# Side-chain swaps in a nanobody against a CheB-type methylesterase domain

The target was the CheB-type methylesterase domain of protein-glutamate methylesterase/protein-glutamine glutaminase 2: PAPKRKAYKLVAIGTSTGGPVALQRVLTQLPANFPAPIVLIQHMPAAFTKAFAERLDKLCRISVKEAEDGDILRPGLALLAPGGKQMMVDGRGAVKILPGDERLNYKPCVDITFGSAAKSYSDKVLAVVLTGMGADGREGARLLKQGGSAVWAQDEASCVIYGMPMAIVKANLADAVYSLDDIGRHLVE

The starting binder was a 120-residue nanobody (VHH): QVQLVESGGGMVQPGGSLRLSCAASGFTISKHWMSWVRRAPGKGPEWVSTIFGDDGSTSYADSVKGRFTISRDNAKNTLYLQMNSLKPEDTALYYCATDEQGEDGIKVHWGQGTQVTVSS

The predicted pose of the binder on its target:
Amino acid sequence: PAPKRKAYKLVAIGTSTGGPVALQRVLTQLPANFPAPIVLIQHMPAAFTKAFAERLDKLCRISVKEAEDGDILRPGLALLAPGGKQMMVDGRGAVKILPGDERLNYKPCVDITFGSAAKSYSDKVLAVVLTGMGADGREGARLLKQGGSAVWAQDEASCVIYGMPMAIVKANLADAVYSLDDIGRHLVE
Amino acid sequence: QVQLVESGGGMVQPGGSLRLSCAASGFTISKHWMSWVRRAPGKGPEWVSTIFGDDGSTSYADSVKGRFTISRDNAKNTLYLQMNSLKPEDTALYYCATDEQGEDGIKVHWGQGTQVTVSS
Repeated sequence: PAPKRKAYKLVAIGTSTGGPVALQRVLTQLPANFPAPIVLIQHMPAAFTKAFAERLDKLCRISVKEAEDGDILRPGLALLAPGGKQMMVDGRGAVKILPGDERLNYKPCVDITFGSAAKSYSDKVLAVVLTGMGADGREGARLLKQGGSAVWAQDEASCVIYGMPMAIVKANLADAVYSLDDIGRHLVE
Repeated sequence: QVQLVESGGGMVQPGGSLRLSCAASGFTISKHWMSWVRRAPGKGPEWVSTIFGDDGSTSYADSVKGRFTISRDNAKNTLYLQMNSLKPEDTALYYCATDEQGEDGIKVHWGQGTQVTVSS
């Protein structure tokens, strides 16, 4: 039997247009004992992020909550970045929630979280980029790859909008490209 | 064109009740996520409650659980917030919001807000 994927200390997932359905499809496949903490960055305003986290928590076997400043990363827990703010992972196994920067187009921004993960977790991150318009996540993914971490992208056929995953693929950053329905299975294997 | 118009706010004593309405036009509320968000004086926006368009399920902020009820009347295309056991801390401008899945993720349309004041 294939060994469990125990090399990663953090899974980071970035999404935009089509992301709520995509995240639900991926996260509902994960067992309660999924061995890595998860951070989720969905382009979504403050009016909806906490409700979405609570919905995912009800549907999933893992726990899901909207991240609060200082929340601890732990296996079986997914932290969703709050709308209107930024989420960074720190080198001490926690997240830091910061106000949004007007220079950035997105709050939350995938590149911010991925970049912080690259700094804090070296080669121990699996980053997954799902459906979304634009290229948020590409620069953070580049930093992750430079540090030796892995990056996966959703395939074109399963995307609502093949923008963010395409940006990953065209930059030669993807270690794997999977259909949406296969990503959860690969995360568990 | 999406429009949201809140009403039903007012002044009420602690322990009182109010029912807020959000009349929607330009889209069908039963197909959308709908939220109530409030902004107290000197504070940023605080999420209050959401009803999900696809399955009708609801979620509430801890500060309002058991006291507030979100509901909708799909025939009237109107969202409601029943507020009971009101506290001075509930004083705020209350907005309804609807999702719109846009190119850059989920965007929100807001109403103008309706003022709720809880004071002796």

Residues are numbered sequentially along each chain, not by an antibody scheme. All structures and binding effects described here were computed, not measured.

In the starting model, binder W33 in CDR1 lay against a hydrophobic patch formed by target P20, M44, F48 and F52. The framework touched target A47, K50 and A51, while CDR2 covered target A51 and formed salt bridges from D54 and D55 to target R55. CDR3 reached the target loops around T17 and P45. Each mutant was built from and compared with the best design so far, called the reference.

## 1. E103S/I106F

The model indicated that E103S/I106F weakened the interface, so the starting design remained the reference. Binder S103 lost the backbone hydrogen bond from E103 to target T17 and only grazed target M133. Binder F106 still met target P20, M44 and P45, but lacked the isoleucine's contact with F48 and backbone bond to H43. Binder G105 also lost its bonds to target S16 and T17, suggesting that the swaps had displaced the loop.

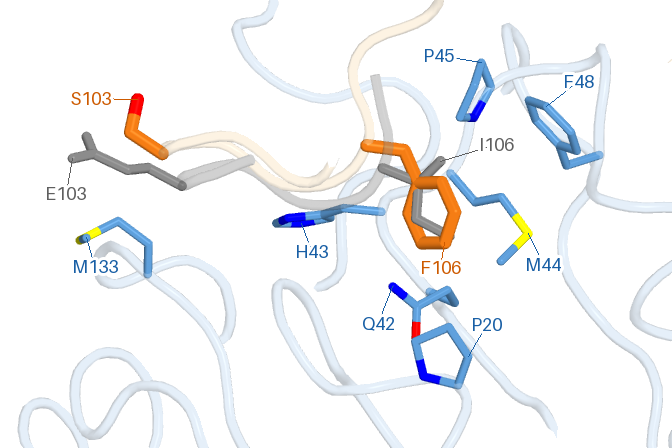
E103S/I106F near target P20, H43, M44, P45, F48 and M133, with old side chains gray, new ones orange and target residues blue. Each close-up shows one of several predicted models, with close polar atoms joined by dashes; the text goes by what most predictions agree on, which may be fewer bonds.

## 2. D99L/E103S

Following D99L/E103S, the complex was predicted to be more stable, and this mutant became the reference. Binder D99 had rested against target F48, whereas L99 reached both P45 and F48. Binder Q101 traded contact with target T17 for a hydrogen bond to the G18 backbone, and position 103 again lost its bond to T17. Replacing a charge with a hydrocarbon beside nonpolar residues plausibly helped, although neither swap was tested alone.

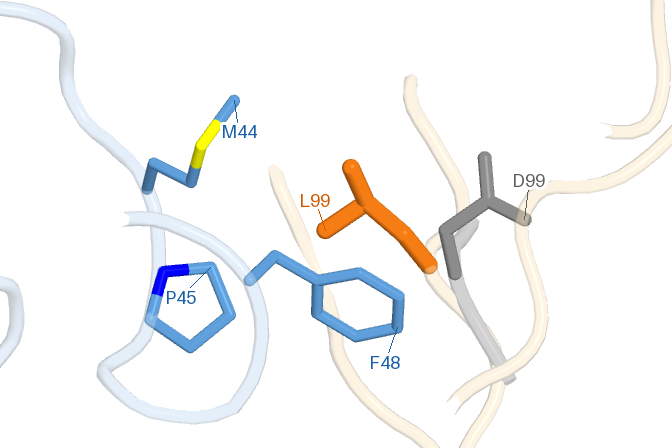
D99L beside target M44, P45 and F48.

## 3. D104K

With D104K, the nanobody was expected to bind about equally well, and the swap was not kept. Binder D104 had only brushed target M133, and K104 made no lasting contact. Tolerance of a charge reversal suggested that this side chain contributed little to the interface.

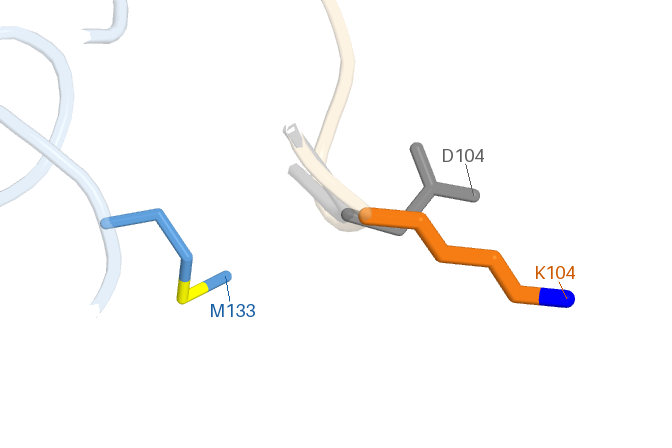
D104K near target M133.

## 4. D55E/S103T

Under D55E/S103T, predicted binding was impaired, and the reference stood. Binder T103 gained contact with target I161, but E55 lost the aspartate's salt bridge to target R55. The backbone of binder T58 also lost its hydrogen bond to target K58. Glutamate keeps the charge but is one methylene longer, so the bridge may have depended on reach as well as charge.

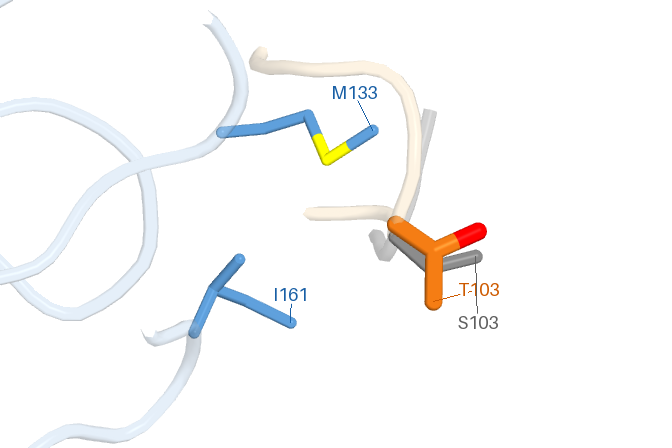
S103T beside target M133 and I161.

## 5. L99M/Q101E

Carrying L99M/Q101E, the nanobody was predicted to bind more readily, and both swaps entered the reference. Binder M99 kept the leucine's contacts with target P45 and F48 and added M44, while binder I106 gained contact with P45. Binder E101 bonded to the target G18 backbone, as glutamine had. Flexible methionine may have fitted the nonpolar surface more closely, and a carboxylate is a good partner for a backbone NH, but their contributions were not separated.

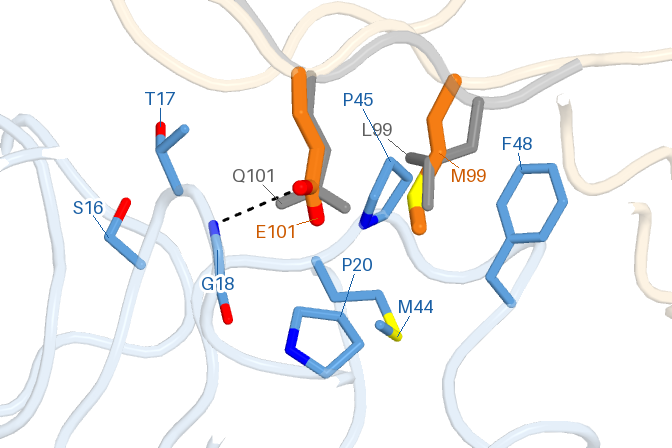
L99M/Q101E with target T17, G18, M44, P45 and F48.

## 6. S103D/I106F

S103D/I106F was a predicted regression from the reference and was dropped. Position 103 stayed at the margin, skimming target M133 and I161 as serine, and T17 and M133 as aspartate. Binder F106 retained the isoleucine's contacts with target H43 and P45 and added P20. These contacts did not explain the decline.

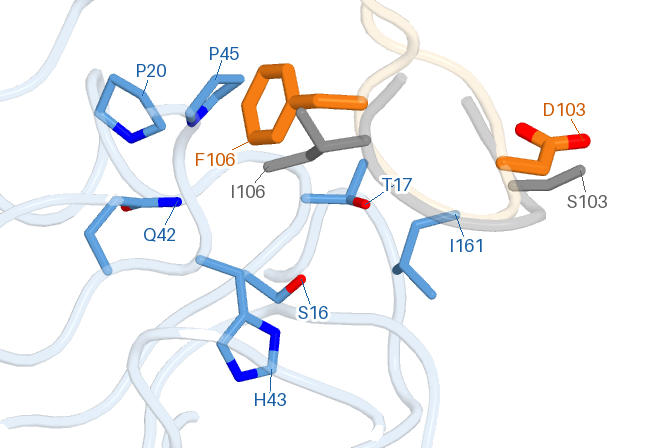
S103D/I106F with target T17, P20, H43, P45 and I161.

## 7. D55G/I106L

In the model, D55G/I106L greatly weakened the interface, and neither swap was retained. Glycine removed the side chain through which binder D55 had paired with target R55. Binder L106 lay against target M44 and P45 instead of H43 and P45. The lost charge pair seemed the likelier cause, although altered branching at 106 may have contributed.

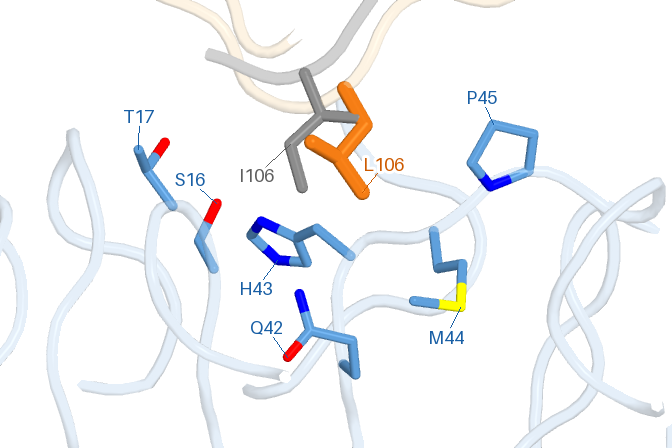
I106L beside target H43, M44 and P45.

## 8. W33E/F52Y

After the binder swaps W33E/F52Y, the computed complex was far less stable, leaving the reference unchanged. Binder W33 had covered target P20, M44, F48 and F52, and binder F52 had lain against target A51 and R55. The mutant could not be placed reliably, so its contacts were unknown. A carboxylate would probably suit the hydrophobic patch poorly, but the added tyrosine hydroxyl could also have mattered.

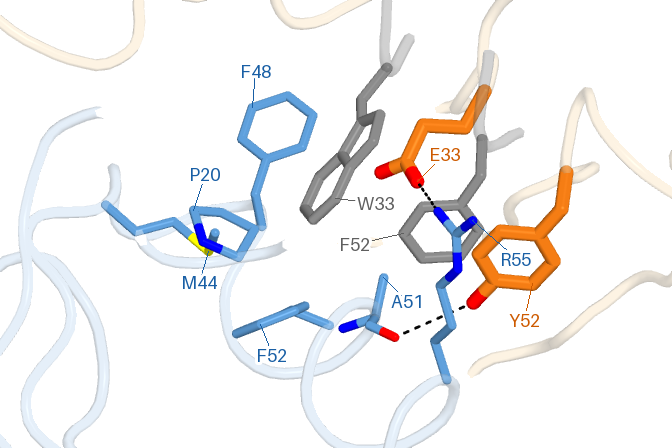
Binder W33E/F52Y with target P20, M44, F48, A51, F52 and R55.

## 9. T50Y/S59N

With T50Y/S59N, the nanobody was expected to bind far worse, and the mutant was set aside. Binder T50 and S59 had both touched target A51, with S59 also hydrogen-bonding to target E54. No dependable binding orientation emerged. Small side chains may have allowed a close approach to this helix that a tyrosine ring would obstruct.

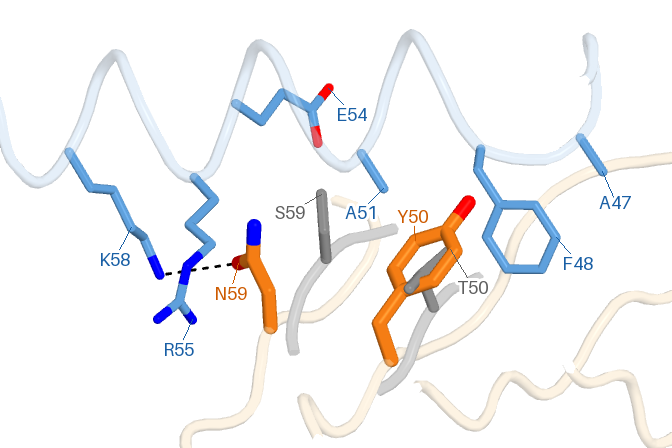
T50Y/S59N with target A47, F48, A51, E54 and R55.

## 10. V108D

Under V108D, modelled binding improved, and the swap was carried forward. Binder position 108 touched target P45 as either valine or aspartate. The gain belonged to this swap alone, but the contacts did not account for it. One possibility was that a partly exposed position suited a charged group better than a hydrophobic one.

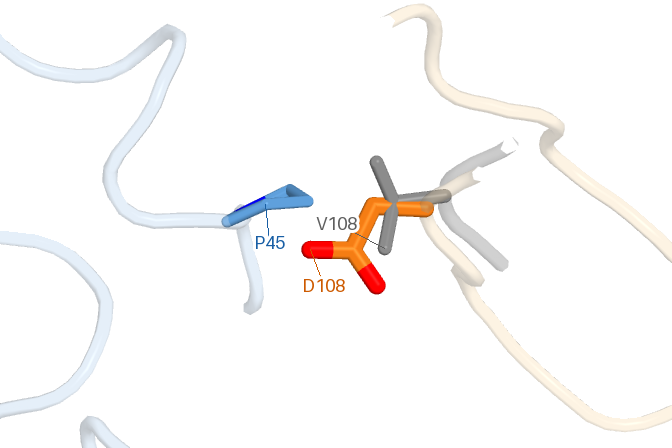
V108D beside target P45.

## 11. D55G/I106V

Bearing D55G/I106V, the nanobody was predicted to bind much less readily, so the reference was kept. The swaps removed the carboxylate that had paired with target R55 and shortened the side chain that had met target H43 and P45. The mutant's placement was too uncertain to assign contacts. Another large loss with D55G, now alongside a different swap, pointed toward position 55 without isolating it.

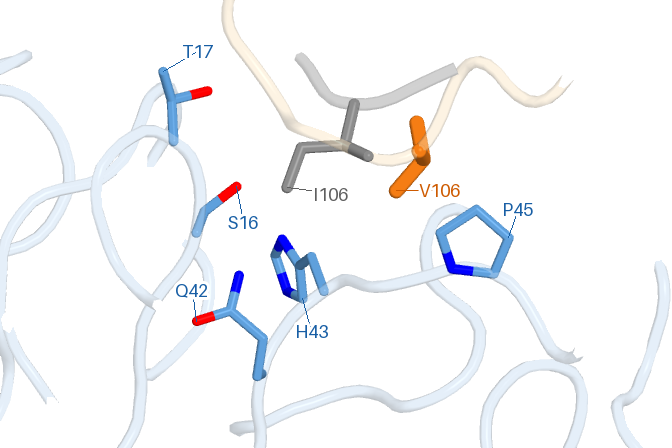
I106V laid onto the earlier design's pose, near target Q42, H43 and P45.

## 12. D55S/S103G

D55S/S103G was a large computed regression and was not adopted. The binder took a different pose, in which S55 hydrogen-bonded to target N105 in place of the aspartate's bridge to R55. Binder G103 lost the serine's faint contact with target M133. The shift was consistent with D55 helping to set the binding orientation, a role a neutral hydroxyl might not fill.

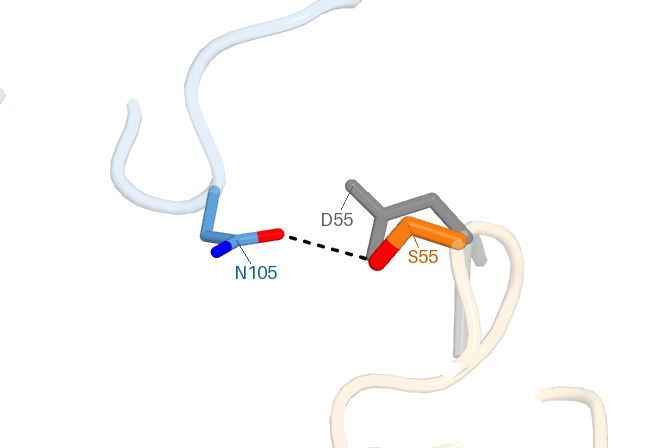
D55S near target N105, with the old binder laid onto the new pose.

## 13. D54G/D108V

According to the model, D54G/D108V weakened the interface, and the reference kept both aspartates. Binder G54 lost the salt bridge to target R55, although binder S57 gained a hydrogen bond to that arginine. Binder V108 still touched target P45. Because D108V undid a favorable swap, the decline could not be assigned to the missing bridge alone.

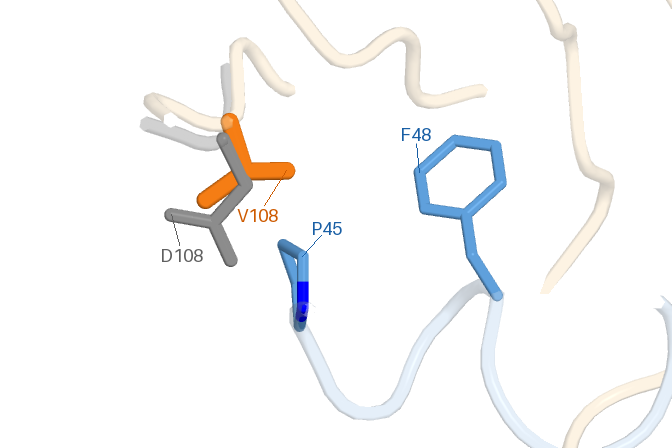
D108V beside target P45 and F48.

## 14. I106L/D108P

Following I106L/D108P, the complex was predicted to be less stable, and both swaps were discarded. Binder L106 met target M44 instead of H43 and P45, while P108 stayed against P45. Binder E101 lost its bond to target G18, although binder T58 and A97 gained contacts with target K58 and F48, respectively. Proline's restricted backbone or leucine's different shape may have rearranged CDR3.

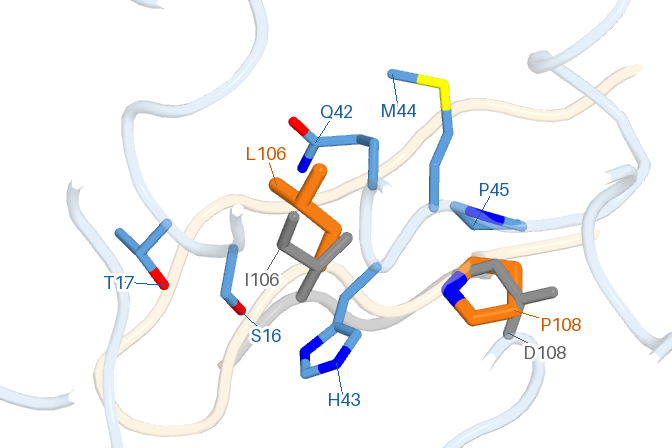
I106L/D108P with target H43, M44 and P45.

## 15. F52Y/D55T

With F52Y/D55T, the nanobody was expected to bind far worse, and the reference stood. The pose changed: binder Y52 left target A51 and R55 for target N105 and Y106, hydrogen-bonding to the latter. Binder T55 lacked the bridge to R55 and only grazed N105. As with D55S, loss of the charge accompanied reorientation, although the tyrosine may have shared responsibility.

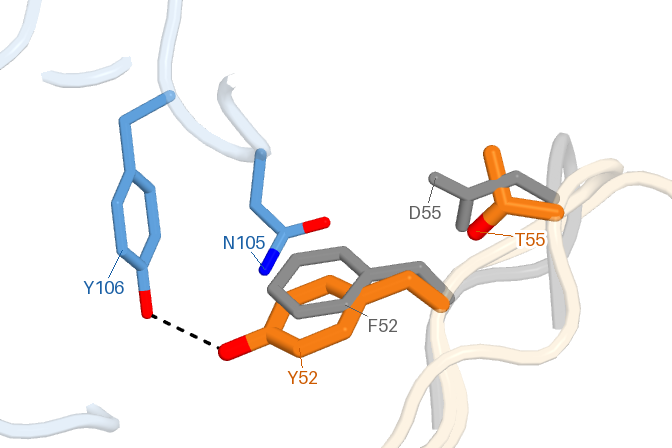
Binder F52Y/D55T near target N105 and Y106, with the old binder laid onto the new pose.

## 16. W33T

Under W33T, predicted binding was impaired, so tryptophan was retained. Binder T33 still touched target F48 but no longer reached target P20, M44 or F52. This single swap suggested that the broad indole ring mattered because it spanned a patch too wide for a short side chain.

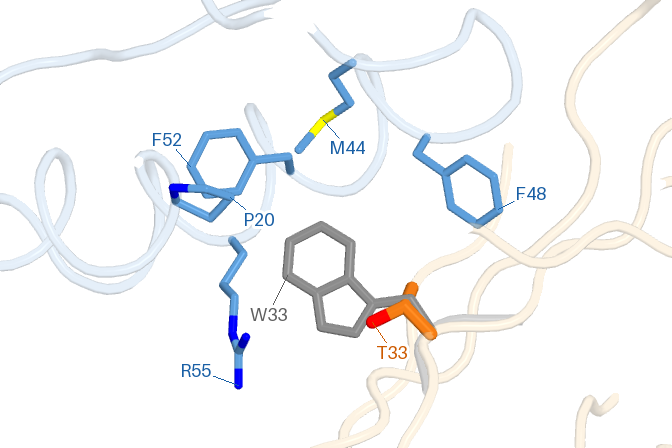
W33T with target P20, M44, F48 and F52.

## 17. W33Y/S35Q

Carrying W33Y/S35Q, the nanobody was predicted to bind far less readily, and the reference was unchanged. Of the hydrophobic patch, binder Y33 reached only target F52. Binder Q35 kept the serine's bond to the target A47 backbone, but binder V37, F52 and M99 lost contact with target A47, A51 and P45, respectively. The smaller ring and longer glutamine may together have disturbed the fit across the site.

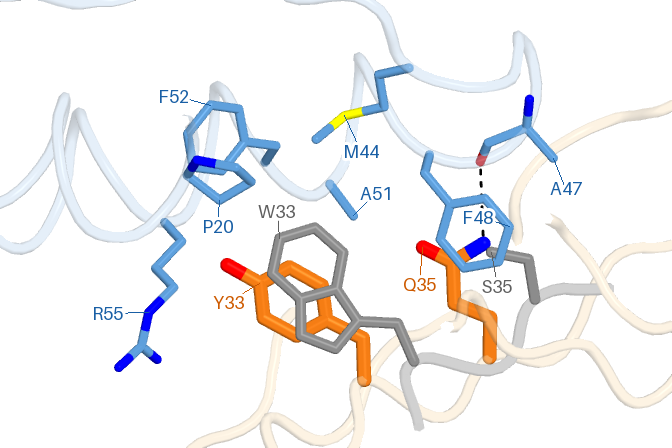
W33Y/S35Q with target P20, M44, A47, F48, A51 and F52.

## The final design and what the target favors

The best design was mutant 10, which carried D99M/Q101E/E103S/V108D relative to the start. It was predicted to bind far better than the starting nanobody, and its interface was modelled with confidence.

Final sequence: QVQLVESGGGMVQPGGSLRLSCAASGFTISKHWMSWVRRAPGKGPEWVSTIFGDDGSTSYADSVKGRFTISRDNAKNTLYLQMNSLKPEDTALYYCATMEEGSDGIKDHWGQGTQVTVSS

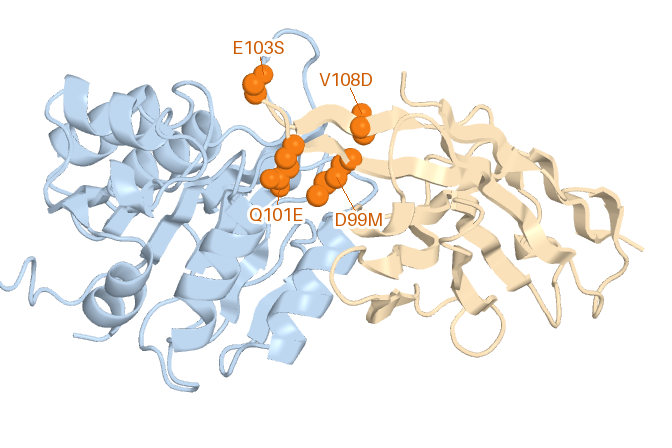
The final complex, with the target pale blue, the binder pale orange and side chains that differ from the start as orange spheres.

The predictions favored broad nonpolar coverage of target P20, M44, P45, F48 and F52, supplied by binder W33 and M99. Around target A47 and A51, they favored keeping the binder's small S35, T50 and S59 beside its aromatic F52, with untested framework residues V37, W47 and W110 completing the surface. At target R55, they favored aspartates at binder 54 and especially 55. Every mutant that replaced D55 fared worse, even with glutamate, although each carried a second swap.

In CDR3, the preferred combination placed E101 at the target G18 backbone and I106 and D108 against target P45, while positions 103 and 104 stayed peripheral. The predictions argued most directly against threonine at binder 33 and valine at 108. On the evidence of paired swaps, they also favored avoiding loss of charge in CDR2, extra bulk at 35, 50 or 59, tyrosine at 52, and phenylalanine, leucine or valine at 106.